Side-chain swaps in an antibody Fv against a homeodomain-like protein

The binder, an antibody Fv, covered a largely helical surface of a homeodomain-like domain-containing protein from Actinomycetes. This surface mixed small hydrophobic patches with acidic and basic side chains. All structures were predicted, and the binding outcomes were computed from them rather than measured.

Target sequence: MSDADLSARIRSADPAVGLRAVGALHRLAEQVEAVHVELARAEGWSWEQIGDALGVSRQSIHAKYGKGR

Starting Fv: VH: QVQLEQSGAEVKKPGSSVKVSCKASGPFSGYHVISWVRQAPGQGLEWMGRIITVKDKANYAQKFQGRVTFTADKSTATSYMELRSLKSEDTAVYYCARFYYDPDGTPVDVWGLGTTVTVSS VL: DIVMTQSPLSLPVIPGEPASISCRSSQSLLDSDGDNALDWYLQKPGQSPQLLIYLVSNRASGVPDRFSGSGSGTDFTLTISRVEAEDVGVYYCLQYLQKASETFGGGTKLEIK

Predicted starting complex, target first:
């Protein structure tokens, strides 16, 4: 789905279309996050640096990608 | 779903070079880290190095420094490993591999099936 | 380079009995986040390697709970609580403390007696 398609769908007057677009946005964000977490780790970023860039705690990002402790 | 497809088996003479390809499929296939690992017959796994494809930035194990080059073509999502000045002890299966995260944060490894390179006179 | 030493090199086991594989690094694998950068891989006969355990103790997707990992610093252990015939193959530890320089252990071949 292109950026233009998604942009049009979030502005739809039909809430069924709009809500499905919100779902697509969430999945896209998770996919893009995972790709950039991989790249950042490969370049030696700490979980704190990744958290800062994402606007989340180190604990939150480490729990998702590292371990639950 | 990521898959890695490697080029076919090669037979080479000592002193020549070999270039093995590794094509990635799936989302963001031009934005990944590819590791190269080889395994001589009856031997263990040997890490050769890795390339961050989007940055064209490679690191090599010291043993291969100066003799191996990794490259990537982002437009075709294909990475390459070139090993020069081949010797009989370079006879091995050459794997490409990727470690990445699915959207839930779960680590996933993907390995190619390997490319057999035989170096003989 | 960080040297990884595995023992034993060969491990014959009777099905149903436990197995333990050791991996020792020449320097600590503890990173600045408090994680030990140590994975375990299994290569079954005729197959590519596959991730078994990541970050010392976390099972990869689909890995049975009879596999467990432990250790810290320089000493790490992979344990199989009850070996099954499908577990045969060669087990490798891998250090990736510095992302630009990784090292496999020499491997441990698990065989059925």
């Amino acid at each position: 789905m292109s950026d233009a398609d998604l942009s049009a769908r979030i502005r739809s007057a039909d809430p069924a279309v709009g809500l499905r677009a919100v779902g697509a946005l969430h999945r896209l964000a998770e996919q893009v996050e995972a790709v950039h977490v991989e790249l950042a780790r490969a370049e030696g970023w700490s979980w704190e640096q990744i958290g800062d860039a994402l606007g989340v705690s180190r604990q939150s990002i480490h729990a998702k990608y590292g371990k639950g402790r | 779903q990521v898959q890695l497809e490697q080029s076919g088996a090669e037979v080479k003479k000592p002193g020549s070079s070999v270039k093995v390809s590794c094509k990635a499929s799936g989302p963001f296939s031009g934005y990944h880290v590819i590791s190269w690992v080889r395994q001589a017959p009856g031997q263990g796994l040997e890490w050769m190095g890795r390339i961050i494809t989007v940055k064209d930035k490679a690191n090599y194990a010291q043993k291969f420094q100066g003799r191996v080059t990794f490259t990537a073509d982002k437009s075709t999502a294909t990475s390459y490993m070139e090993l020069r000045s081949l010797k009989s002890e370079d006879t091995a299966v050459y794997y490409c591999a990727r470690f990445y995260y699915d959207p839930d944060g779960t680590p996933v490894d993907v390995w190619g099936l390997g490319t057999t390179v035989t170096v003989s006179s | 380079d960080i040297v990884m030493t595995q023992s034993p090199l060969s491990l014959p086991v009777i099905p149903g009995e436990p197995a333990s594989i050791s991996c020792r690094s020449s320097q600590s694998l503890l990173d600045s986040d408090g994680d030990n950068a140590l994975d375990w891989y299994l290569q079954k006969p005729g197959q590519s390697p596959q991730l078994l355990i990541y970050l010392v103790s976390n099972r990869a997707s689909g890995v049975p709970d009879r596999f467990s990992g432990s250790g810290s610093g320089t000493d790490f252990t992979l344990t199989i609580s009850r070996v099954e015939a499908e577990d045969v193959g060669v087990y490798y530890c891998l250090q990736y403390l510095q992302k630009a320089s990784e090292t496999f252990g020499g491997g441990t071949k698990l065989e059925i007696k």

Numbering runs sequentially along each chain, not by an antibody scheme. Binder residues are labelled heavy-chain or light-chain, and unlabelled residues are the target's. Each variant was compared with the parent, the best design up to that point.

Under the swaps of heavy-chain phenylalanine 28 to asparagine, heavy-chain tyrosine 101 to threonine and light-chain lysine 99 to histidine, predicted binding was disfavoured. The original phenylalanine had rested on Gln31, Val32 and Val35, the tyrosine on Val37, Glu38 and Tyr65, and the lysine on Arg41 and Ala42. The variant could not be docked reliably, perhaps because small polar groups had replaced aromatic rings on hydrophobic patches. The starting design remained the parent.

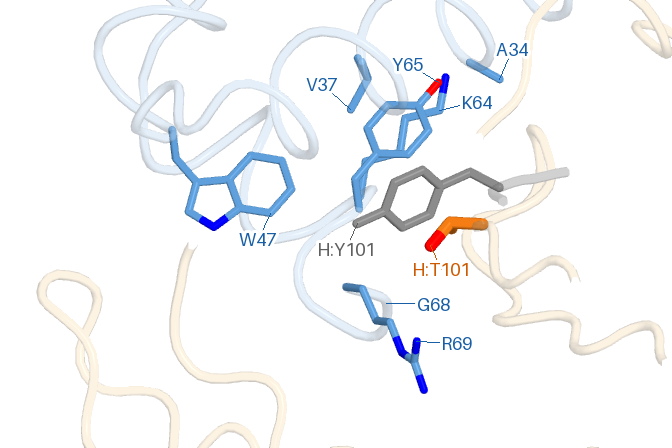
Heavy-chain tyrosine 101 to threonine near Val37 and Tyr65, with the old side chain gray, the new one orange and target residues blue. Only one of the repeated predictions is pictured each time, with dashes for its possible hydrogen bonds; only those that persist from model to model count as bonds in the text.

For heavy-chain histidine 32 to asparagine, heavy-chain tyrosine 101 to phenylalanine and light-chain tyrosine 54 to leucine, the predicted outcome was a gain of affinity. Heavy-chain Phe101 kept the tyrosine's packing and added Gly68, suggesting that the hydroxyl was dispensable. Heavy-chain residue 32 still only grazed Glu38, while light-chain framework residue 54 newly brushed Lys67 and Gly68. Credit could not be divided among the swaps, and all were carried forward.

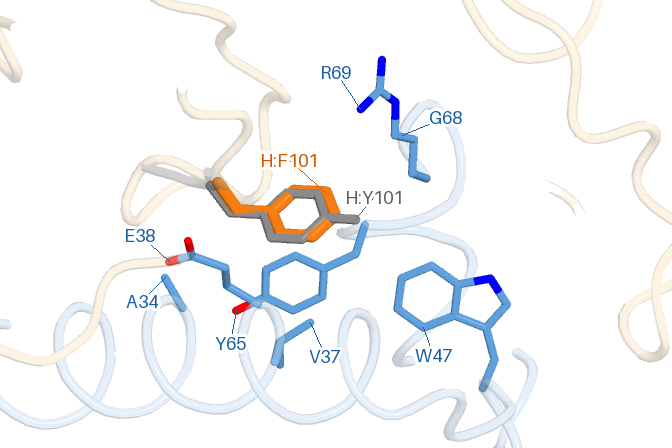
Heavy-chain tyrosine 101 to phenylalanine among Val37, Glu38, Tyr65 and Gly68.

Versus the parent, a variant with light-chain leucine 55 to valine and light-chain tyrosine 96 to phenylalanine was predicted to bind better. The shorter valine gave up Lys67 but kept Gly68, and the phenylalanine lay against Arg69 as the tyrosine had. Light-chain Asp35 regained a hydrogen bond to His62 that the previous variant had lost. Trimming these side chains may have eased the fit around the target's C-terminal tail. This variant became the parent.

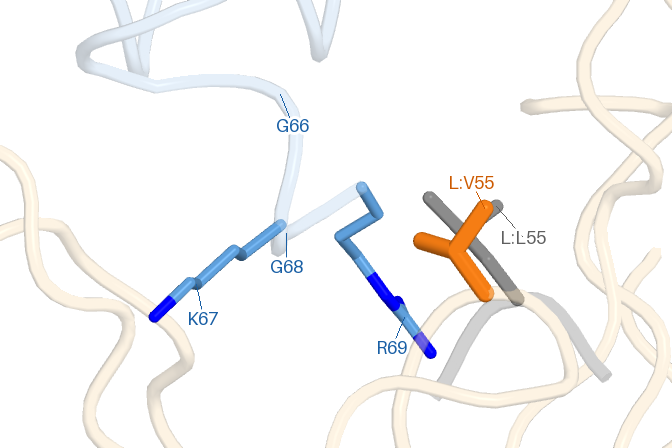
Light-chain leucine 55 to valine beside Lys67 and Gly68.

The binder was altered by heavy-chain aspartate 104 to asparagine, light-chain aspartate 35 to tyrosine and light-chain leucine 54 to tryptophan, and its modelled grip loosened greatly. The asparagine removed a like-charge approach to Glu30, the tyrosine kept the His62 bond and added packing, and the tryptophan reached Arg69. However, heavy-chain Phe101, heavy-chain Pro107 and light-chain Val55 all lost Gly68, suggesting that the new rings displaced the tail. The swaps were discarded.

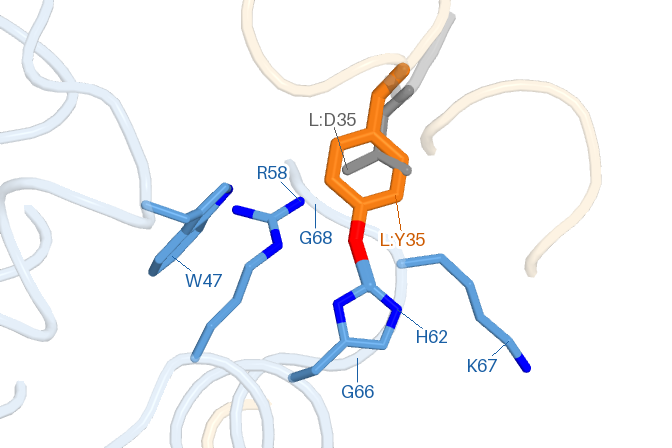
Light-chain aspartate 35 to tyrosine among Trp47, His62, Lys67 and Gly68.

Heavy-chain arginine 50 to glycine, heavy-chain aspartate 104 to serine and light-chain aspartate 31 to glutamine were together expected to come out behind the parent, which was retained. Glycine could not replace the arginine's hydrogen bond to the Ala42 backbone, and light-chain Asn58 lost its bond to the Lys67 backbone. These losses may have outweighed any relief of repulsion near Glu30 by the serine. Light-chain residue 31 stayed at the fringe of Arg41.

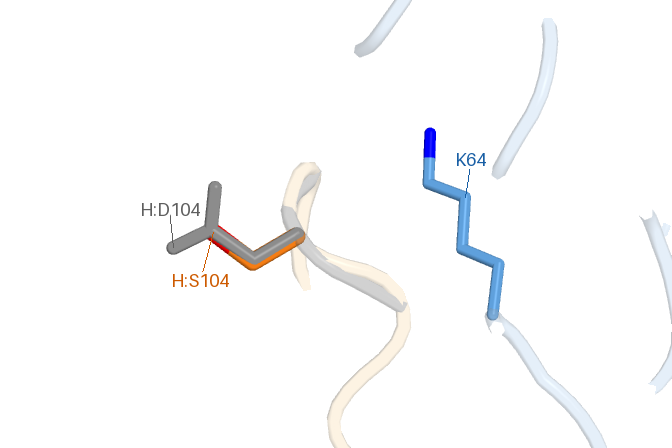
Heavy-chain aspartate 104 to serine near Lys64.

Under the lone swap of heavy-chain tyrosine 31 to serine, predicted binding was essentially unaffected. Neither side chain touched the target consistently, so the ring apparently contributed little. The parent was kept.

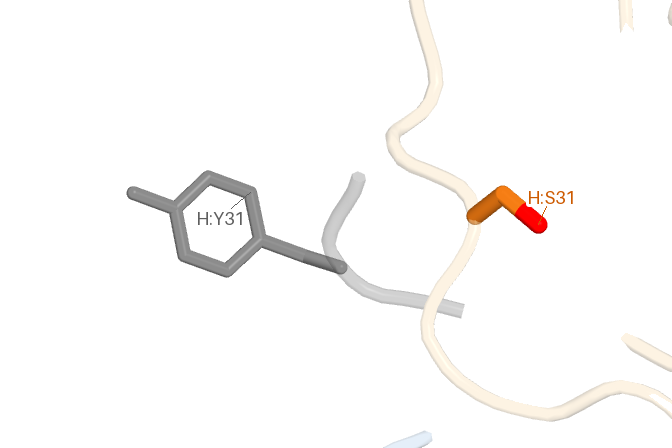
Heavy-chain tyrosine 31 to serine, with the old binder laid onto the new pose and no target residue close enough to draw.

For heavy-chain glycine 105 to tyrosine, light-chain leucine 54 to glutamine and light-chain valine 55 to glutamine, the prediction was a loss of affinity. The tyrosine packed against Lys64 and Tyr65, light-chain Gln54 against Gly68 and Arg69, and light-chain Gln55 hydrogen-bonded to the tail's backbone. Yet heavy-chain Phe101 left Val37 and Glu38, and heavy-chain Pro103 left Glu30. The new contacts seemed to come at the expense of CDR-H3's seat on the helix, and the swaps were dropped.

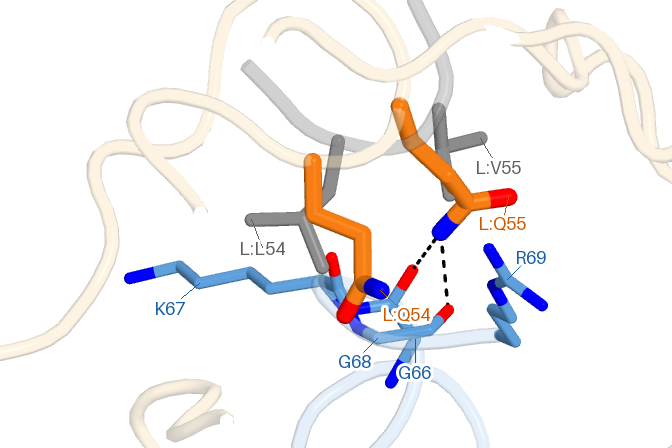
Light-chain valine 55 to glutamine and leucine 54 to glutamine along Gly66, Lys67, Gly68 and Arg69.

Relative to the parent, heavy-chain valine 33 to glutamine with light-chain leucine 54 to tyrosine was predicted to bind far worse, and neither was kept. Heavy-chain residue 33 stayed in light contact with Glu38 and Ala42. The restored tyrosine pressed on Lys67 and Gly68, which leucine had only brushed, and light-chain Asn58 lost its bond to Lys67. Crowding of the tail was plausible, but the contacts did not explain so large a drop.

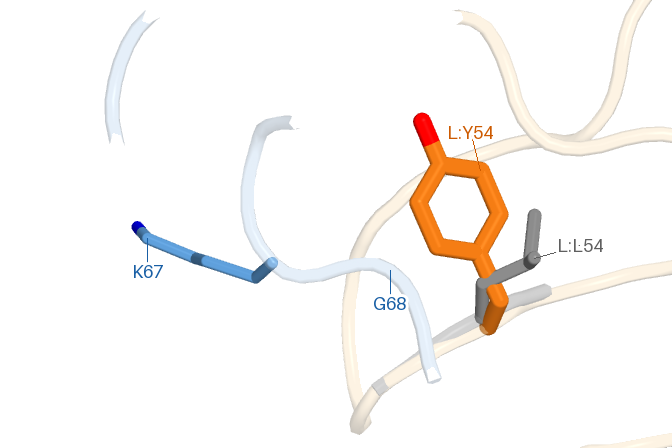
Light-chain leucine 54 to tyrosine beside Lys67 and Gly68.

Swapping heavy-chain aspartate 102 to leucine alone tightened the modelled grip. Both side chains merely skimmed Ala34, so new packing was an unlikely cause. The swap removed a negative charge from CDR-H3, and heavy-chain Asp104 no longer lay close to Glu30, suggesting less repulsion from this acidic stretch of helix. The variant became the parent.

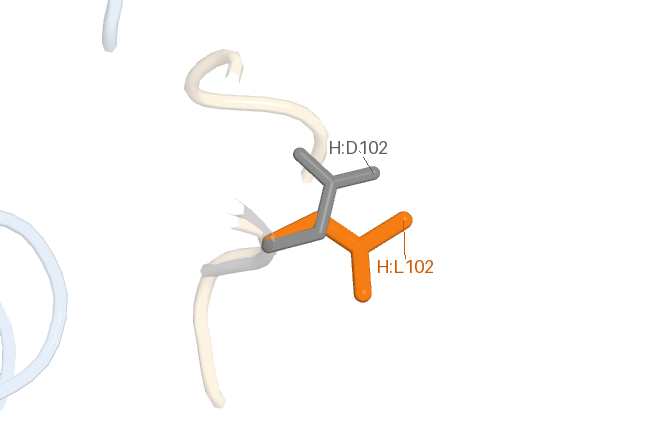
Heavy-chain aspartate 102 to leucine, with no target residue close enough to draw.

A variant with heavy-chain glycine 105 to arginine, light-chain leucine 54 to lysine and light-chain phenylalanine 96 to tryptophan was expected to fall far behind the parent. The tryptophan kept the packing on Arg69, but the lysine put a positive charge beside that residue, and the new arginine lay against Lys64 and Tyr65. Heavy-chain Pro103 lost its backbone hydrogen bond to Lys64, and light-chain Asn58 its bond to Lys67. Added bulk and positive charge probably suited this basic region poorly, and the parent stood.

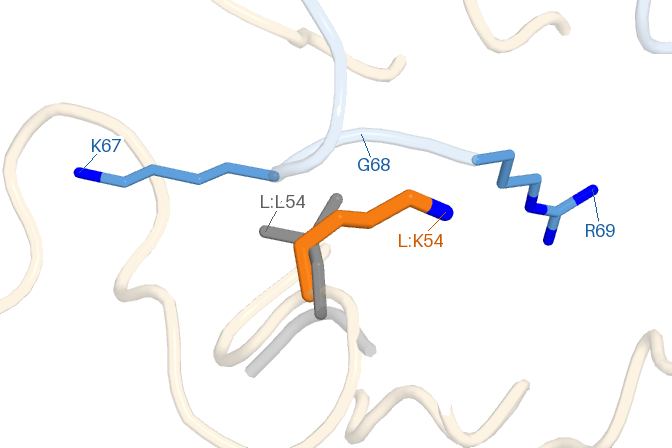
Light-chain leucine 54 to lysine near Lys67, Gly68 and Arg69.

With heavy-chain glycine 30 to aspartate, heavy-chain tyrosine 31 to serine and light-chain glutamate 102 to leucine, the predicted interaction was about the same. The aspartate made no stable contact, and the serine only skirted Val35, Glu38 and Leu39. The leucine gave up a salt bridge to Arg69, and the light-chain Asn58 bond to Lys67 also lapsed, so neither appeared indispensable here. The parent was retained.

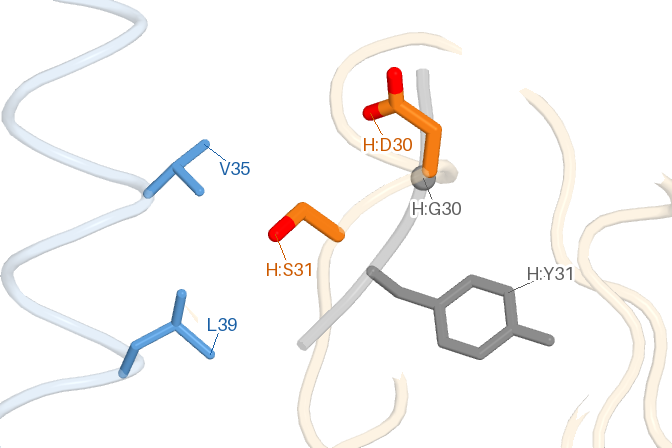
Heavy-chain tyrosine 31 to serine and glycine 30 to aspartate near Val35 and Leu39.

For heavy-chain asparagine 32 to threonine with light-chain asparagine 58 to threonine, the computed outcome was a large loss of affinity. Heavy-chain Asn32 had lain at the edge of Glu38 and Leu39, while light-chain Asn58 had packed on Lys67 and bonded to its backbone. Short, branched threonine might have lacked that reach, but no dependable pose emerged to show it. Both swaps were discarded.

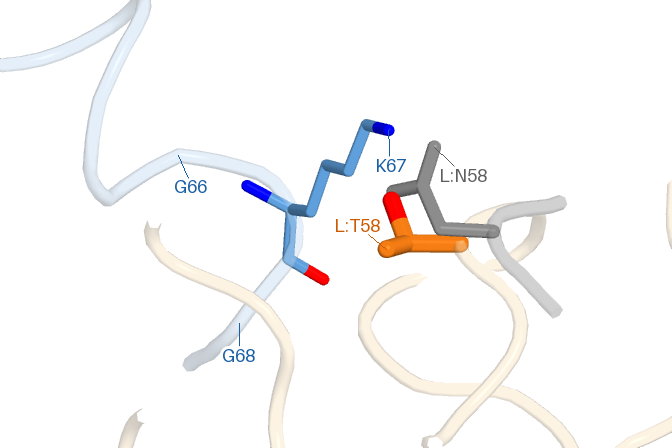
Light-chain asparagine 58 to threonine near Gly66, Lys67 and Gly68, with the variant laid onto the earlier design's pose.

Versus the parent, heavy-chain proline 107 to arginine with light-chain aspartate 39 to valine was predicted to bind worse. The proline had lain against Lys67 and Gly68, whereas the arginine kept only Gly68 and brought its charge near Arg69. The valine reduced a salt bridge with Arg69 to simple packing. Both swaps made the surroundings of Arg69 more positive, a likely cause of the loss, and neither was kept.

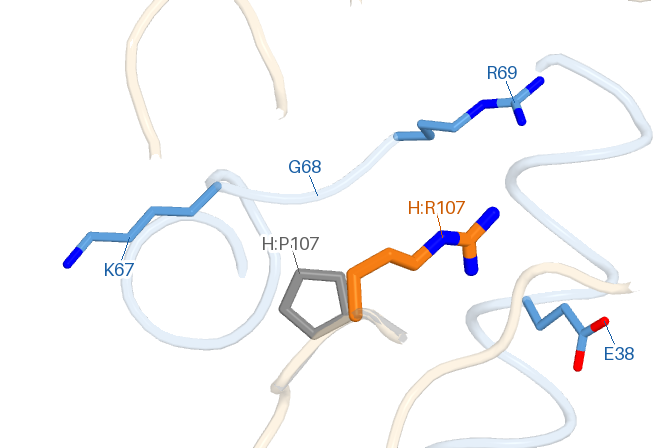
Heavy-chain proline 107 to arginine near Lys67, Gly68 and Arg69.

Changing heavy-chain glycine 105 to aspartate and light-chain asparagine 58 to aspartate greatly loosened the modelled grip. Neither acid formed a salt bridge with the nearby lysines. Light-chain Asp58 still touched Lys67 but, lacking an amide hydrogen donor, no longer bonded to its backbone. Heavy-chain Pro103 lost Gln31 and its bond to Lys64, hinting that CDR-H3 relied on the glycine for its shape. The parent was kept.

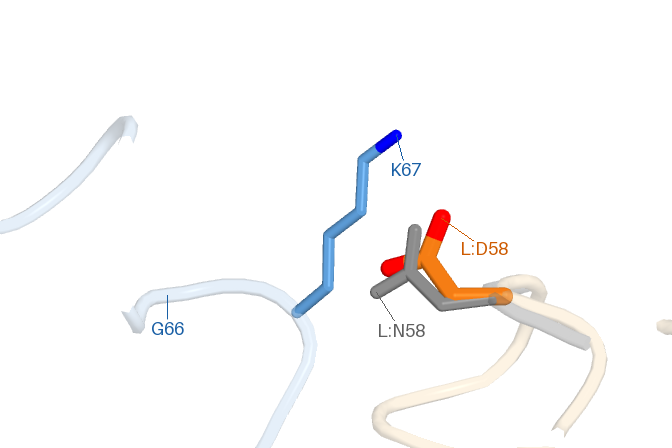
Light-chain asparagine 58 to aspartate beside Gly66 and Lys67.

Heavy-chain glycine 30 to aspartate, tyrosine 31 to serine and alanine 58 to proline were together expected to come out level with the parent, which stayed in place. None of these positions engaged the target before or after. Glu38 exchanged a hydrogen bond from heavy-chain Val33 for one from heavy-chain Asn32, apparently an even trade.

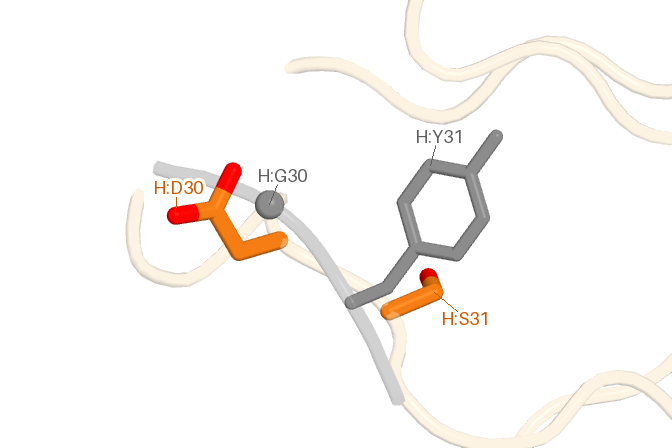
Heavy-chain tyrosine 31 to serine and glycine 30 to aspartate, with no target residue close enough to draw.

Under the single swap of heavy-chain phenylalanine 101 to methionine, predicted binding was strongly disfavoured. Methionine still met Val37, Glu38 and Tyr65 but not Gly68, while heavy-chain Phe99 lost Arg69 and heavy-chain Pro107 lost Lys67. Hydrophobicity alone seemed insufficient, and a flat, rigid ring probably held helix and tail together better. The phenylalanine was retained.

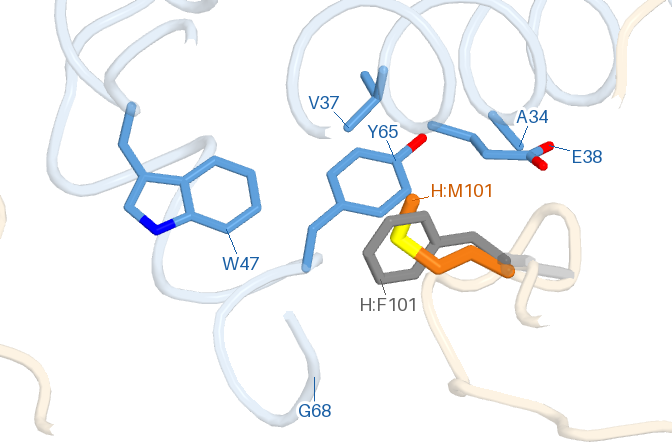
Heavy-chain phenylalanine 101 to methionine among Val37, Glu38, Tyr65 and Gly68.

For heavy-chain tyrosine 31 to serine, now alone on the current parent, the prediction was no appreciable change in affinity. The tyrosine had made no lasting contact and the serine only grazed Val35, consistent with a position outside the core interface. The swap was not adopted.

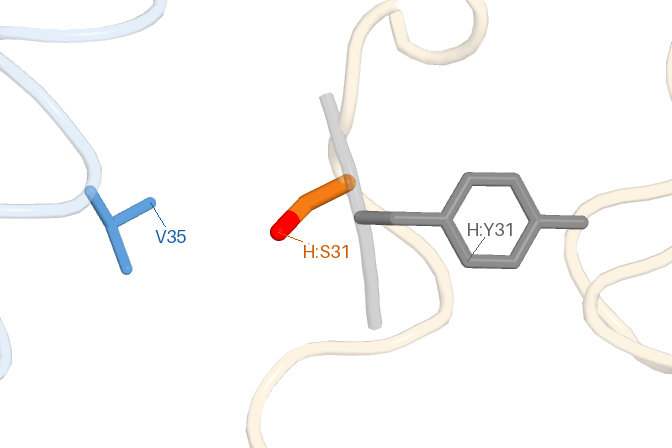
Heavy-chain tyrosine 31 to serine near Val35.

The best design was the variant that introduced heavy-chain Leu102. It also carried heavy-chain Asn32 and Phe101 and light-chain Leu54, Val55 and Phe96. Its interface was modelled with confidence, and it was predicted to bind far better than the starting Fv.

Final Fv: VH: QVQLEQSGAEVKKPGSSVKVSCKASGPFSGYNVISWVRQAPGQGLEWMGRIITVKDKANYAQKFQGRVTFTADKSTATSYMELRSLKSEDTAVYYCARFYFLPDGTPVDVWGLGTTVTVSS VL: DIVMTQSPLSLPVIPGEPASISCRSSQSLLDSDGDNALDWYLQKPGQSPQLLILVVSNRASGVPDRFSGSGSGTDFTLTISRVEAEDVGVYYCLQFLQKASETFGGGTKLEIK

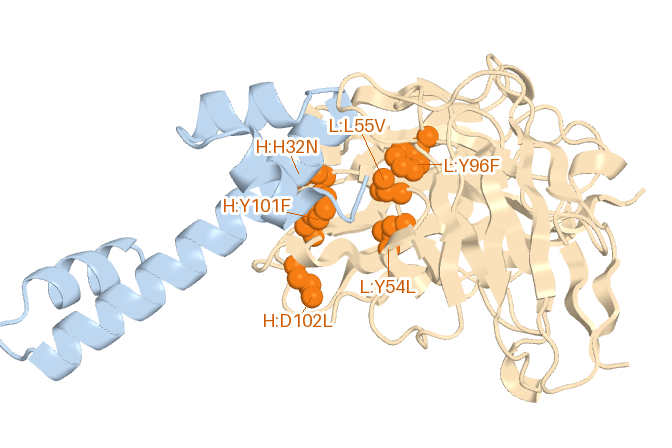
The final complex, with the target pale blue, the binder pale orange and side chains that differ from the start as orange spheres.

Overall, the predictions favoured a binder that held both the helix running from Glu30 to Glu43 and the basic tail. The clearest preferences were an aromatic ring at heavy-chain 101, between Val37, Glu38, Tyr65 and Gly68, and leucine over aspartate at heavy-chain 102. Along the helix, the best model placed heavy-chain Phe28 on Val35, paired heavy-chain Arg98 with Glu38 and heavy-chain Lys55 with Glu43, and bonded heavy-chain Arg50 to the Ala42 backbone. Light-chain Asp33 and Asp35 met Arg41 and His62, respectively.

Around the tail, the predictions favoured compact residues at light-chain 54 and 55, an amide at light-chain 58, glycine and proline at heavy-chain 105 and 107, and phenylalanine and aspartate at light-chain 96 and 39 against Arg69, although these preferences came from combined swaps. Heavy-chain 30 and 31 tolerated change. The models argued against bulk that crowded Gly68, positive charge beside Arg69, and extra contacts gained by unseating CDR-H3.